# Designing an Antibody for HigA: Greasy Patches Among Charges

The target is the HigA family antidote protein from Acetobacteraceae, the antitoxin half of a toxin–antitoxin pair. The binder is an antibody Fv, with one heavy and one light variable domain. Residues are numbered sequentially along each chain, not by an antibody scheme.

Target sequence: MTKPRIRTHPGEVLLEEFMRPLALSANALARDLAVPPNRITAIINPVAPRSITPDTALRLSRYFGTTPEFWMNLQAAHDLSKAQAESAERIAAEVQPRAA

Starting design, heavy then light: VH: EVQLVESGAEVKKPGASVKVSCKASGYGSSRAIIHWVRQAPGQRLEWMGWIMMRYGGRKYSQKFQDRVTITRDTSASTAYMELSSLRSEDTAIYYCARPRYDDSDSSYSYSFAALEYWGQGTLVTVSS VL: QSALTQPASVSGSPGQSITISCTGTSSNIGYSDYVSWFQQHPGKAPKLMLYDVSKRPSGVSSRFSGSKSGNTASLTISGLQAEDEADYYCSSLARSGTVVFGGGTKLTVL

A model of the two together, with the target as the first chain:
Amino acid sequence: MTKPRIRTHPGEVLLEEFMRPLALSANALARDLAVPPNRITAIINPVAPRSITPDTALRLSRYFGTTPEFWMNLQAAHDLSKAQAESAERIAAEVQPRAA
Amino acid sequence: EVQLVESGAEVKKPGASVKVSCKASGYGSSRAIIHWVRQAPGQRLEWMGWIMMRYGGRKYSQKFQDRVTITRDTSASTAYMELSSLRSEDTAIYYCARPRYDDSDSSYSYSFAALEYWGQGTLVTVSS
Amino acid sequence: QSALTQPASVSGSPGQSITISCTGTSSNIGYSDYVSWFQQHPGKAPKLMLYDVSKRPSGVSSRFSGSKSGNTASLTISGLQAEDEADYYCSSLARSGTVVFGGGTKLTVL
């Protein structure tokens, strides 16, 4: 049985790979992105992180020089891996492959 | 062993562009942050920008932001600095450099200014 | 962009101690402890001597020490030797996510 691996949430990447190396606080980043501070703190929350939206991805990409797809793809990979870990057996029981 | 190898010297006319490459190898190169720093003859070190090799995030000096473009090719572990609209005062040695990696801390507690590894430098001469 | 201010030159005799200052603002030196010092001999790339204000990379002599107070960082070289004659630069992370270098200090050993 392959053990599902939950991919890293983009909030952890934002916090650990961008903000900490630059000594950026959530408040400072929110100010520079022109968003409310709670948008950033919610995304980087270690327990229950909020998803990065397309609007946030566009702002982050402009600010840091990434593509917006960089952030959106991380979010999608996290969400899919989490759904697989939580629901794959139930879905397999409920949905059968279409017969060839 | 960490190494940064830059492309060879270039001679350019005013108004042209130059693109300098920096191939990174050794421990941590795929996650490296590559800085570009130039030094005109007899002058101070001047920071131009940085790029994250893994994530593509980048920042430019306000002085150069209208003329500099920093890119990378992750499959070749190579960073590039392109400076356009060259002037005679752009004659300089262009270095790439990367911070030391300190794995006694969580991934990136190294300073962006702790540039331990330097390329050999690329002389760009802009003459009319 | 605000350049960091260093003295243009300093000099000392072998065996003496010298100190080079690096003054910035609350947006750079005062922003974080990401402050470094570099030694550069003629024709060579810079060499990292100190990082994070006072930490030495392996292979750097304990004669080199650093400190910071407010918006000013300092490099002290004790037991001055002929090979210490070089240019010295400080650098700092700025709040904007950019890096600022000092103007450099020529150290002469008399």
């Amino acid at each position: 049985m392959t053990k599902p691996r939950i991919r890293t949430h983009p909030g952890e990447v934002l916090l650990e790979e961008f903000m900490r190396p630059l000594a950026l606080s959530a408040n400072a980043l929110a100010r520079d992105l022109a968003v409310p501070p709670n948008r950033i703190t919610a995304i980087i929350n270690p327990v229950a992180p909020r998803s990065i939206t397309p609007d946030t991805a566009l702002r982050l990409s402009r600010y840091f020089g990434t593509t917006p797809e960089f952030w959106m793809n991380l979010q999608a990979a996290h969400d899919l891996s989490k759904a697989q870990a939580e629901s794959a057996e139930r879905i397999a029981a409920e949905v059968q492959p279409r017969a060839a | 062993e960490v190494q940064l190898v830059e492309s060879g010297a270039e001679v350019k006319k005013p108004g042209a562009s130059v693109k300098v490459s920096c191939k990174a190898s050794g421990y941590g190169s795929s996650r490296a942050i590559i800085h570009w720093v130039r030094q005109a003859p007899g002058q101070r070190l001047e920071w131009m920008g940085w790029i994250m090799m893994r994530y593509g995030g980048r920042k430019y000096s306000q002085k150069f932001q209208d003329r500099v473009t920093i890119t990378r090719d992750t499959s070749a572990s190579t960073a590039y600095m392109e400076l356009s609209s060259l002037r005679s005062e752009d004659t300089a040695i262009y270095y790439c450099a990367r911070p030391r990696y300190d794995d006694s801390d969580s991934s990136y507690s190294y300073s962006f200014a702790a540039l331990e590894y330097w390329g050999q430098g690329t002389l760009v001469t802009v003459s009319s | 962009q605000s350049a960091l201010t260093q003295p243009a030159s300093v000099s000392g005799s072998p065996g003496q101690s010298i100190t080079i200052s690096c003054t910035g603002t609350s947006s750079n030196i005062g922003y974080s402890d990401y402050v470094s010092w570099f030694q550069q001999h003629p024709g060579k790339a810079p060499k990292l001597m100190l990082y994070d204000v006072s930490k030495r990379p392996s292979g750097v002599s304990s004669r080199f020490s650093g400190s910071k107070s407010g918006n000013t960082a300092s490099l002290t070289i004790s037991g001055l030797q002929a090979e210490d004659e070089a240019d010295y630069y400080c650098s700092s992370l700025a709040r904007s996510g950019t890096v600022v270098f000092g103007g450099g200090t020529k150290l002469t050993v008399l």

The site poses a mixed chemical problem. Target Phe18, Pro21, Leu22 and Phe70 offer greasy surface, while Glu17, Arg20, Arg31 and Asp32 place charges close by. A loop through Ala23 and Leu24 also exposes backbone that can hydrogen-bond. A binder must cover the grease without stranding polar groups or crowding like charges.

At the start, heavy Trp50, Met52, Tyr55 and Phe112 cover much of the greasy surface, and light Tyr31, Tyr34 and Leu93 work around Arg20 to Ala23. Every structure and ranking here is a prediction model's opinion of the interface, not a laboratory measurement. Each variant is compared with the template, the best-ranked design so far.

## Light chain: arginine in place of Ser32

Can CDR-L1 carry a long, charged side chain here? This substitution is predicted to impair binding, so the template stays. Ser32 only grazes target Ala23, and the model cannot place Arg32 with confidence. Perhaps the added bulk and charge are hard to fit where a small side chain sat.

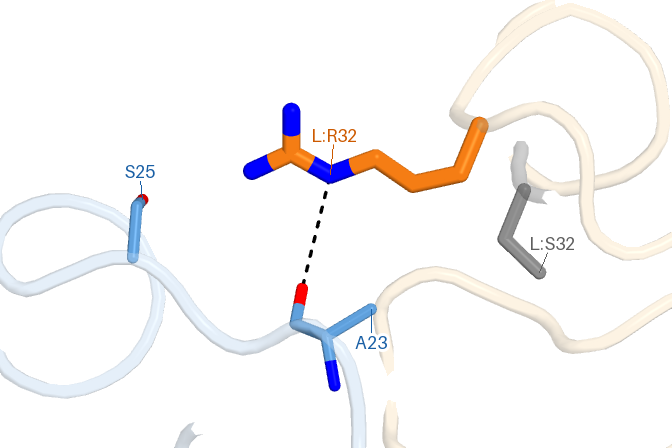
Arginine in place of light Ser32, near target Ala23 and Ser25 (old side chain gray, new one orange, target residues blue). These views use one predicted model apiece and draw its polar contacts as dashes; the description keeps to bonds found in a majority of the models.

## Light chain: valine in place of Tyr34

How much does the tyrosine at this CDR-L1 position matter? The substitution is predicted to be neutral, and the template is kept. Tyr34's side chain hydrogen-bonds to the backbone of target Arg20, whereas Val34 makes no steady contact. That bond probably contributes little to the predicted binding.

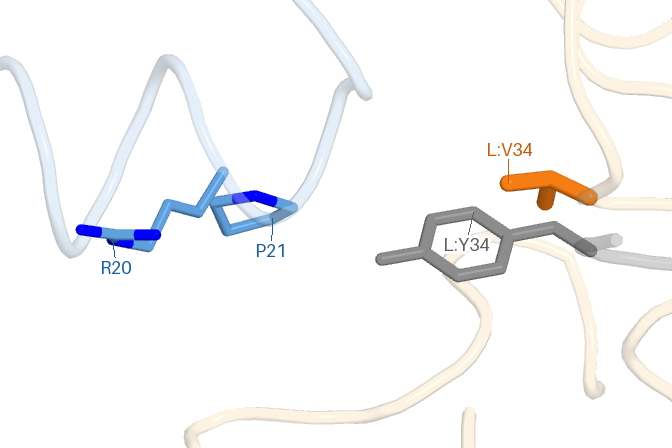
Valine in place of light Tyr34, near target Arg20 and Pro21.

## Light chain: valine in place of Leu93

Will a smaller greasy side chain do the same job in CDR-L3? This variant ranks lower, and the template does not change. Leu93 packs against target Leu22, but Val93 has no reliable predicted placement. Valine is shorter, so it may fill the contact less well.

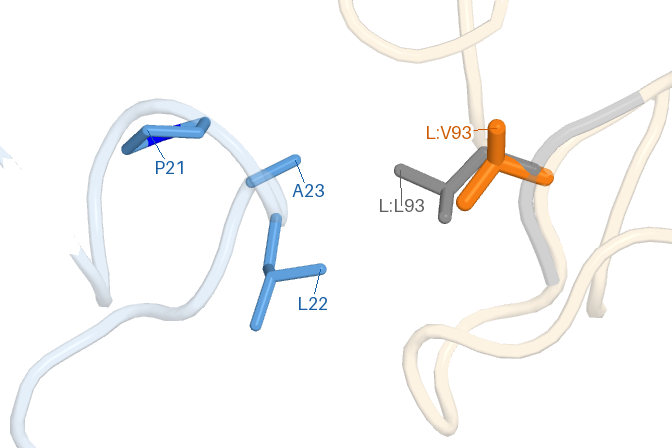
Valine in place of light Leu93, laid onto the earlier pose near target Pro21, Leu22 and Ala23.

## Heavy chain: phenylalanine in place of Tyr55

Does this CDR-H2 ring need its hydroxyl? Removing it is predicted to be beneficial, and this variant becomes the template. Tyr55 packs on target Val13, Glu17, Phe18 and Phe70; Phe55 keeps all of these but Val13. Elsewhere, light Arg95 gains a salt bridge with target Asp32. A plausible reading is that a purely nonpolar ring suits these largely greasy surroundings better.

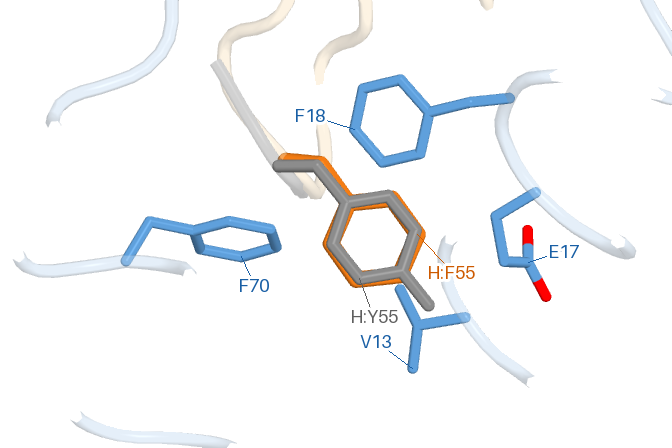
Phenylalanine in place of heavy Tyr55, near target Val13, Glu17, Phe18 and Phe70.

## Heavy chain: arginine in place of Tyr108; light chain: asparagine in place of Tyr31

What if two tyrosines, one in CDR-H3 and one in CDR-L1, both become polar residues? Together the substitutions are predicted to be strongly deleterious, and the template stands. Heavy Tyr108 has no steady contact to lose. Light Tyr31 packs on target Ala23 and hydrogen-bonds to the backbone of Leu22, Ala23 and Leu24. Neither replacement is placed confidently, and the pair cannot show which change costs more.

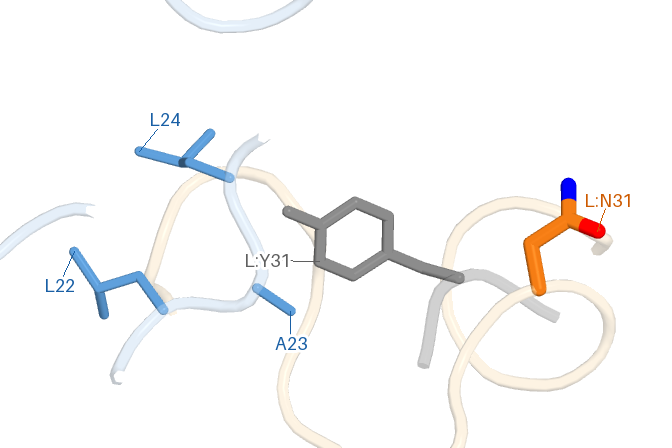
Asparagine in place of light Tyr31, laid onto the earlier pose near target Leu22, Ala23 and Leu24.

## Heavy chain: isoleucine in place of Trp50 and histidine in place of Gly56

Can CDR-H2 trade a broad ring for a smaller greasy residue while a glycine gains a side chain? The double variant ranks far lower and is not carried forward. Trp50 packs on target Leu22, and Gly56 lies lightly against Gly65. The model is unsure where both new residues go. Lost aromatic surface and added bulk are each possible causes, but nothing here separates them.

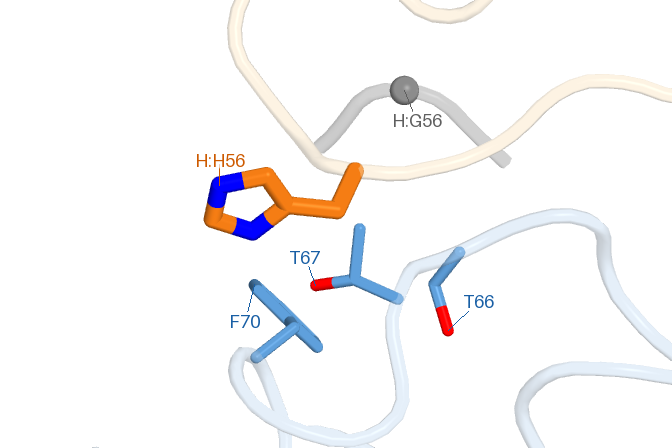
Histidine in place of heavy Gly56, laid onto the earlier pose near target Thr66, Thr67 and Phe70.

## Heavy chain: threonine in place of Lys59 and tryptophan in place of Tyr108

Could a shorter polar residue in CDR-H2 work alongside a larger ring in CDR-H3? The pair is predicted to impair binding severely, leaving the template as it was. Lys59 packs on target Tyr63 and hydrogen-bonds to its backbone, while Tyr108 has no steady partner. Neither new side chain settles into a trustworthy position. Threonine's shorter reach may matter, though the tryptophan could share the blame.

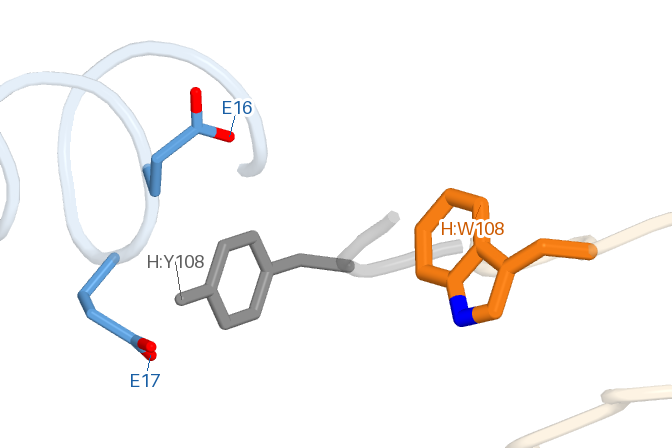
Tryptophan in place of heavy Tyr108, laid onto the earlier pose near target Glu16 and Glu17.

## Light chain: lysine in place of Leu93 and tyrosine in place of Ser96

What happens when CDR-L3 gains a long charged side chain and an aromatic one? This double variant is predicted to improve binding and becomes the template. Leu93 packed on target Leu22; Lys93 instead hydrogen-bonds to the backbone of Leu22 and Ala23. Ser96 merely brushed Tyr63, while Tyr96 packs on Asp32.

The surroundings shift too. Heavy Ile33 now packs on Pro21 and Leu22, and heavy Met52 adds Leu22. In exchange, heavy Lys59 stops packing on Tyr63, and light Tyr31 loses its packing and hydrogen bond at Ala23. Lysine's length and polarity may suit the exposed backbone, but the gain belongs to the pair.

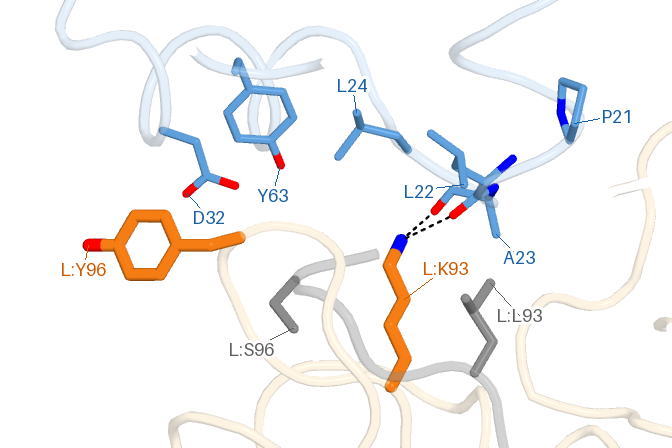
Lysine in place of light Leu93 and tyrosine in place of light Ser96, near target Leu22, Ala23, Asp32 and Tyr63.

## Heavy chain: alanine in place of Lys59

What does the CDR-H2 lysine contribute on its own? Cutting it back to alanine is predicted to be deleterious, so the template holds. Lys59 hydrogen-bonds to the backbone of target Tyr63; Ala59 makes no steady contact. Alanine has no polar side-chain group to replace that bond, which likely explains the drop.

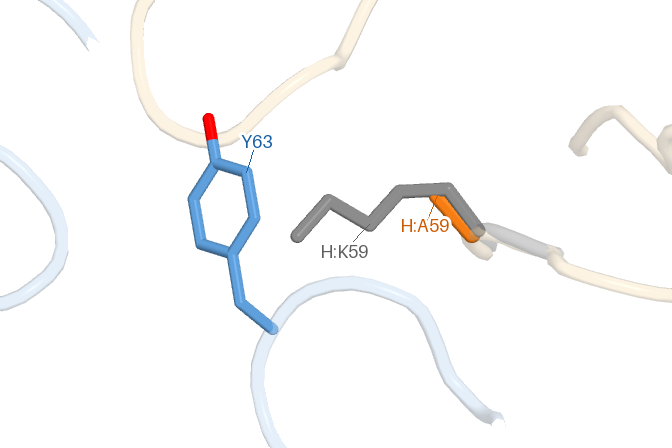
Alanine in place of heavy Lys59, near target Tyr63.

## Heavy chain: lysine in place of Gly57

Is there room for a side chain at this CDR-H2 glycine? The variant ranks far lower, and the template remains. Gly57 sits lightly against target Phe18, Phe64 and Thr66, and Lys57 has no dependable pose. A long, charged side chain probably fits poorly so close to two aromatic residues.

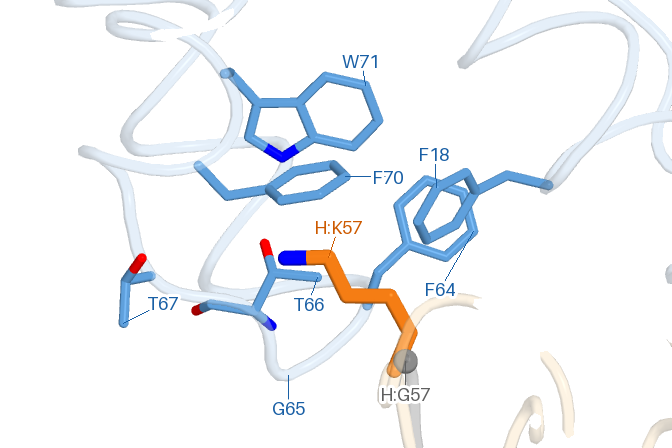
Lysine in place of heavy Gly57, laid onto the earlier pose near target Phe18, Phe64, Thr66 and Phe70.

## Heavy chain: alanine in place of Gly56 and arginine in place of Lys59

Would a minimal side chain at 56 and a different positive charge at 59 be tolerated? Jointly they are predicted to be strongly deleterious, and the template is retained. Yet Ala56 still grazes target Gly65, and Arg59 still hydrogen-bonds to the backbone of Tyr63. The listed contacts do not explain the fall.

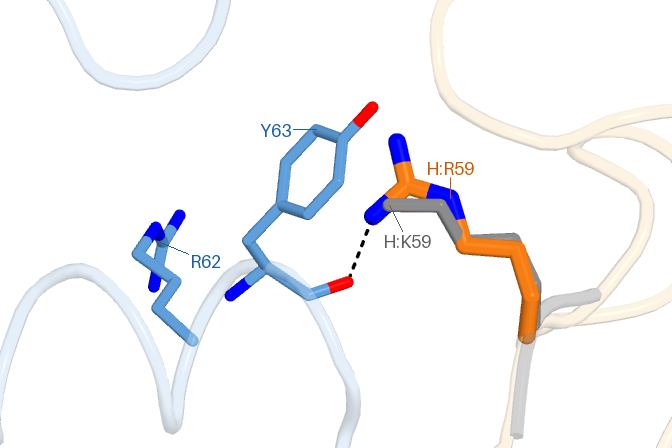
Arginine in place of heavy Lys59, near target Arg62 and Tyr63.

## Light chain: lysine in place of Tyr31

Now that light Tyr31 only skims target Leu24, Ala28 and Arg31, can lysine replace it? The substitution is predicted to make little difference, and the template is unchanged. Lys31 puts a like charge near Arg31, but light Arg95 no longer crowds that residue. Heavy Lys59 regains packing on Tyr63, while heavy Ile33 loses Leu22. These small trades may roughly cancel.

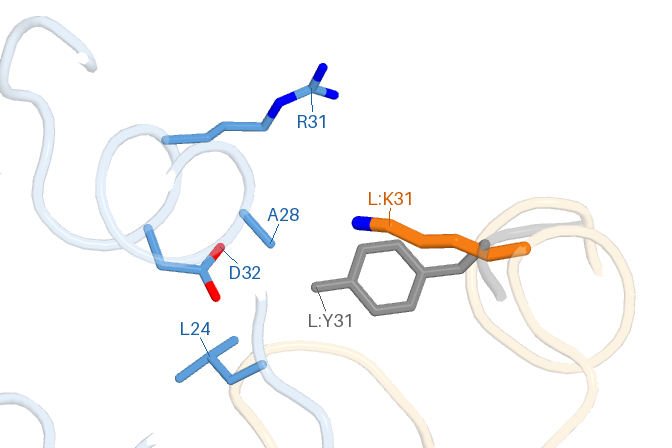
Lysine in place of light Tyr31, near target Leu24, Ala28, Arg31 and Asp32.

## Light chain: valine in place of Gly97

What does a compact greasy side chain do at this CDR-L3 glycine? It is predicted to improve binding by a large margin, and the variant becomes the template. Gly97 hardly met target Tyr63; Val97 packs on Leu22, Leu24 and Tyr63, although heavy Ile33 gives up its packing on Leu22. The likely benefit is new nonpolar contact with a greasy part of the target.

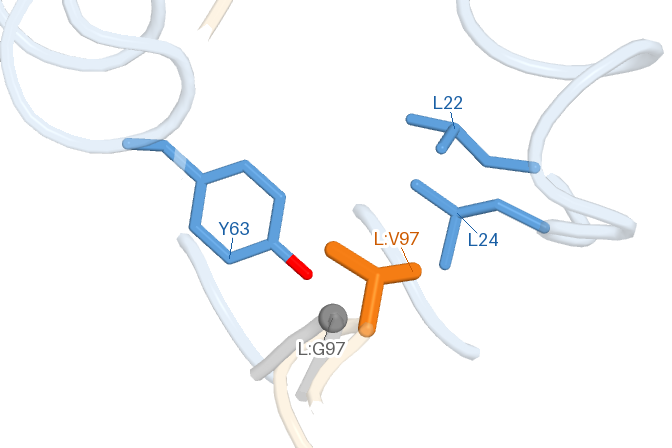
Valine in place of light Gly97, near target Leu22, Leu24 and Tyr63.

## Heavy chain: proline in place of Ile33 and asparagine in place of Met52

Can the greasy pair in CDR-H1 and CDR-H2 be exchanged for a rigid residue and a polar one? The double variant ranks far lower, and the template stays in place. Ile33 packs on target Pro21, but Pro33 makes only slight contact there. Met52 packs on Phe18 and Leu22; Asn52 hydrogen-bonds to the backbone of Glu17 instead. Lost nonpolar packing is a reasonable suspect, with the two changes inseparable.

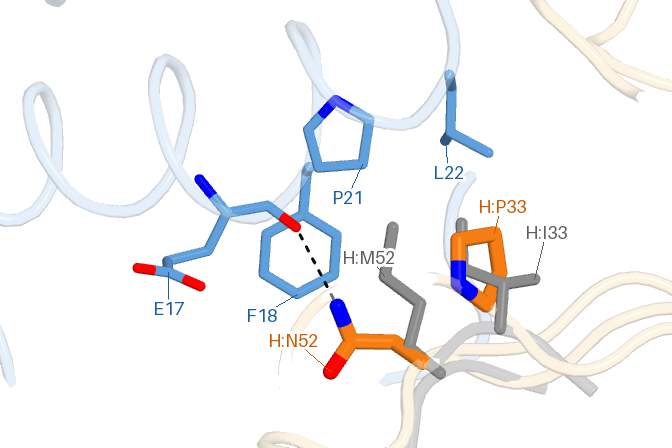
Asparagine in place of heavy Met52 and proline in place of heavy Ile33, near target Glu17, Phe18, Pro21 and Leu22.

## Heavy chain: asparagine in place of Tyr108

Does the CDR-H3 tyrosine earn its place? Swapping it is predicted to be neutral, so the template is kept. Tyr108 now packs on target Arg20, and Asn108 has no steady contact. That packing seems to add little to the prediction.

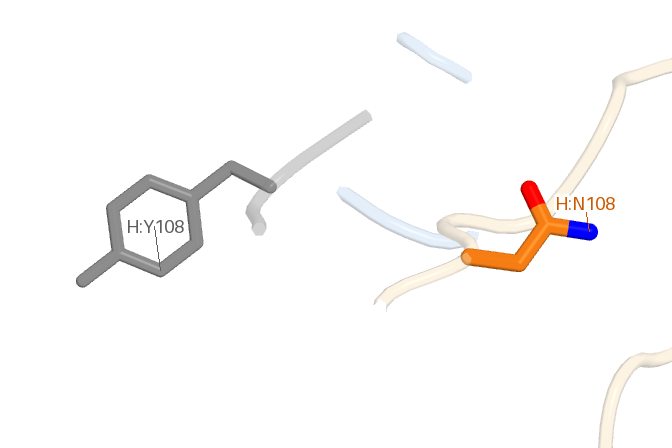
Asparagine in place of heavy Tyr108, with the old binder laid onto the new pose; no target residue is close enough to be drawn.

## The best-ranked design

The overall best is the template carrying heavy Phe55 and light Lys93, Tyr96 and Val97. It ranks far higher than the starting design, and its interface is modelled with confidence.

Final design, heavy then light: VH: EVQLVESGAEVKKPGASVKVSCKASGYGSSRAIIHWVRQAPGQRLEWMGWIMMRFGGRKYSQKFQDRVTITRDTSASTAYMELSSLRSEDTAIYYCARPRYDDSDSSYSYSFAALEYWGQGTLVTVSS VL: QSALTQPASVSGSPGQSITISCTGTSSNIGYSDYVSWFQQHPGKAPKLMLYDVSKRPSGVSSRFSGSKSGNTASLTISGLQAEDEADYYCSSKARYVTVVFGGGTKLTVL

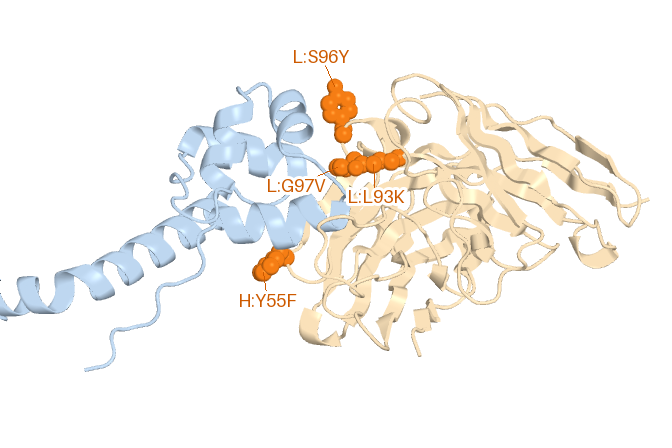
The whole final complex, target pale blue and binder pale orange, with side chains that differ from the start as orange spheres.

## What this target wants from a binder

The predictions favor nonpolar side chains over the greasy surface. In the heavy chain, Phe55 covers target Phe18 and Phe70, while Ile33, Trp50, Met52 and Phe112 cover Pro21, Leu22 and Phe18. Replacing Trp50, or Ile33 with Met52, coincided with large predicted losses, but always in paired changes. In the light chain, Val97 is the clearest single gain.

Polar side chains are favored where they meet backbone or an opposite charge. Heavy Lys59 is best kept: alanine alone ranks lower, and threonine and arginine each fell in pairs. Arginine's loss shows that keeping the hydrogen bond to Tyr63 may not be enough. Light Lys93 reaches the backbone of Leu22 and Ala23, and Tyr96 packs on Asp32, though their benefit was only seen together. Heavy Arg31 and Arg54 are modelled in salt bridges with Glu17, and light Arg95 with Asp32, but none of these was tested by substitution.

The predictions advise against long charged side chains at heavy Gly57 and light Ser32. Heavy Gly56 also looks best left alone, though both of its changes came with a partner. Light Tyr34 tolerated valine in the starting design, and light Tyr31 and heavy Tyr108 each tolerated a single change in later templates, so these look like freer positions.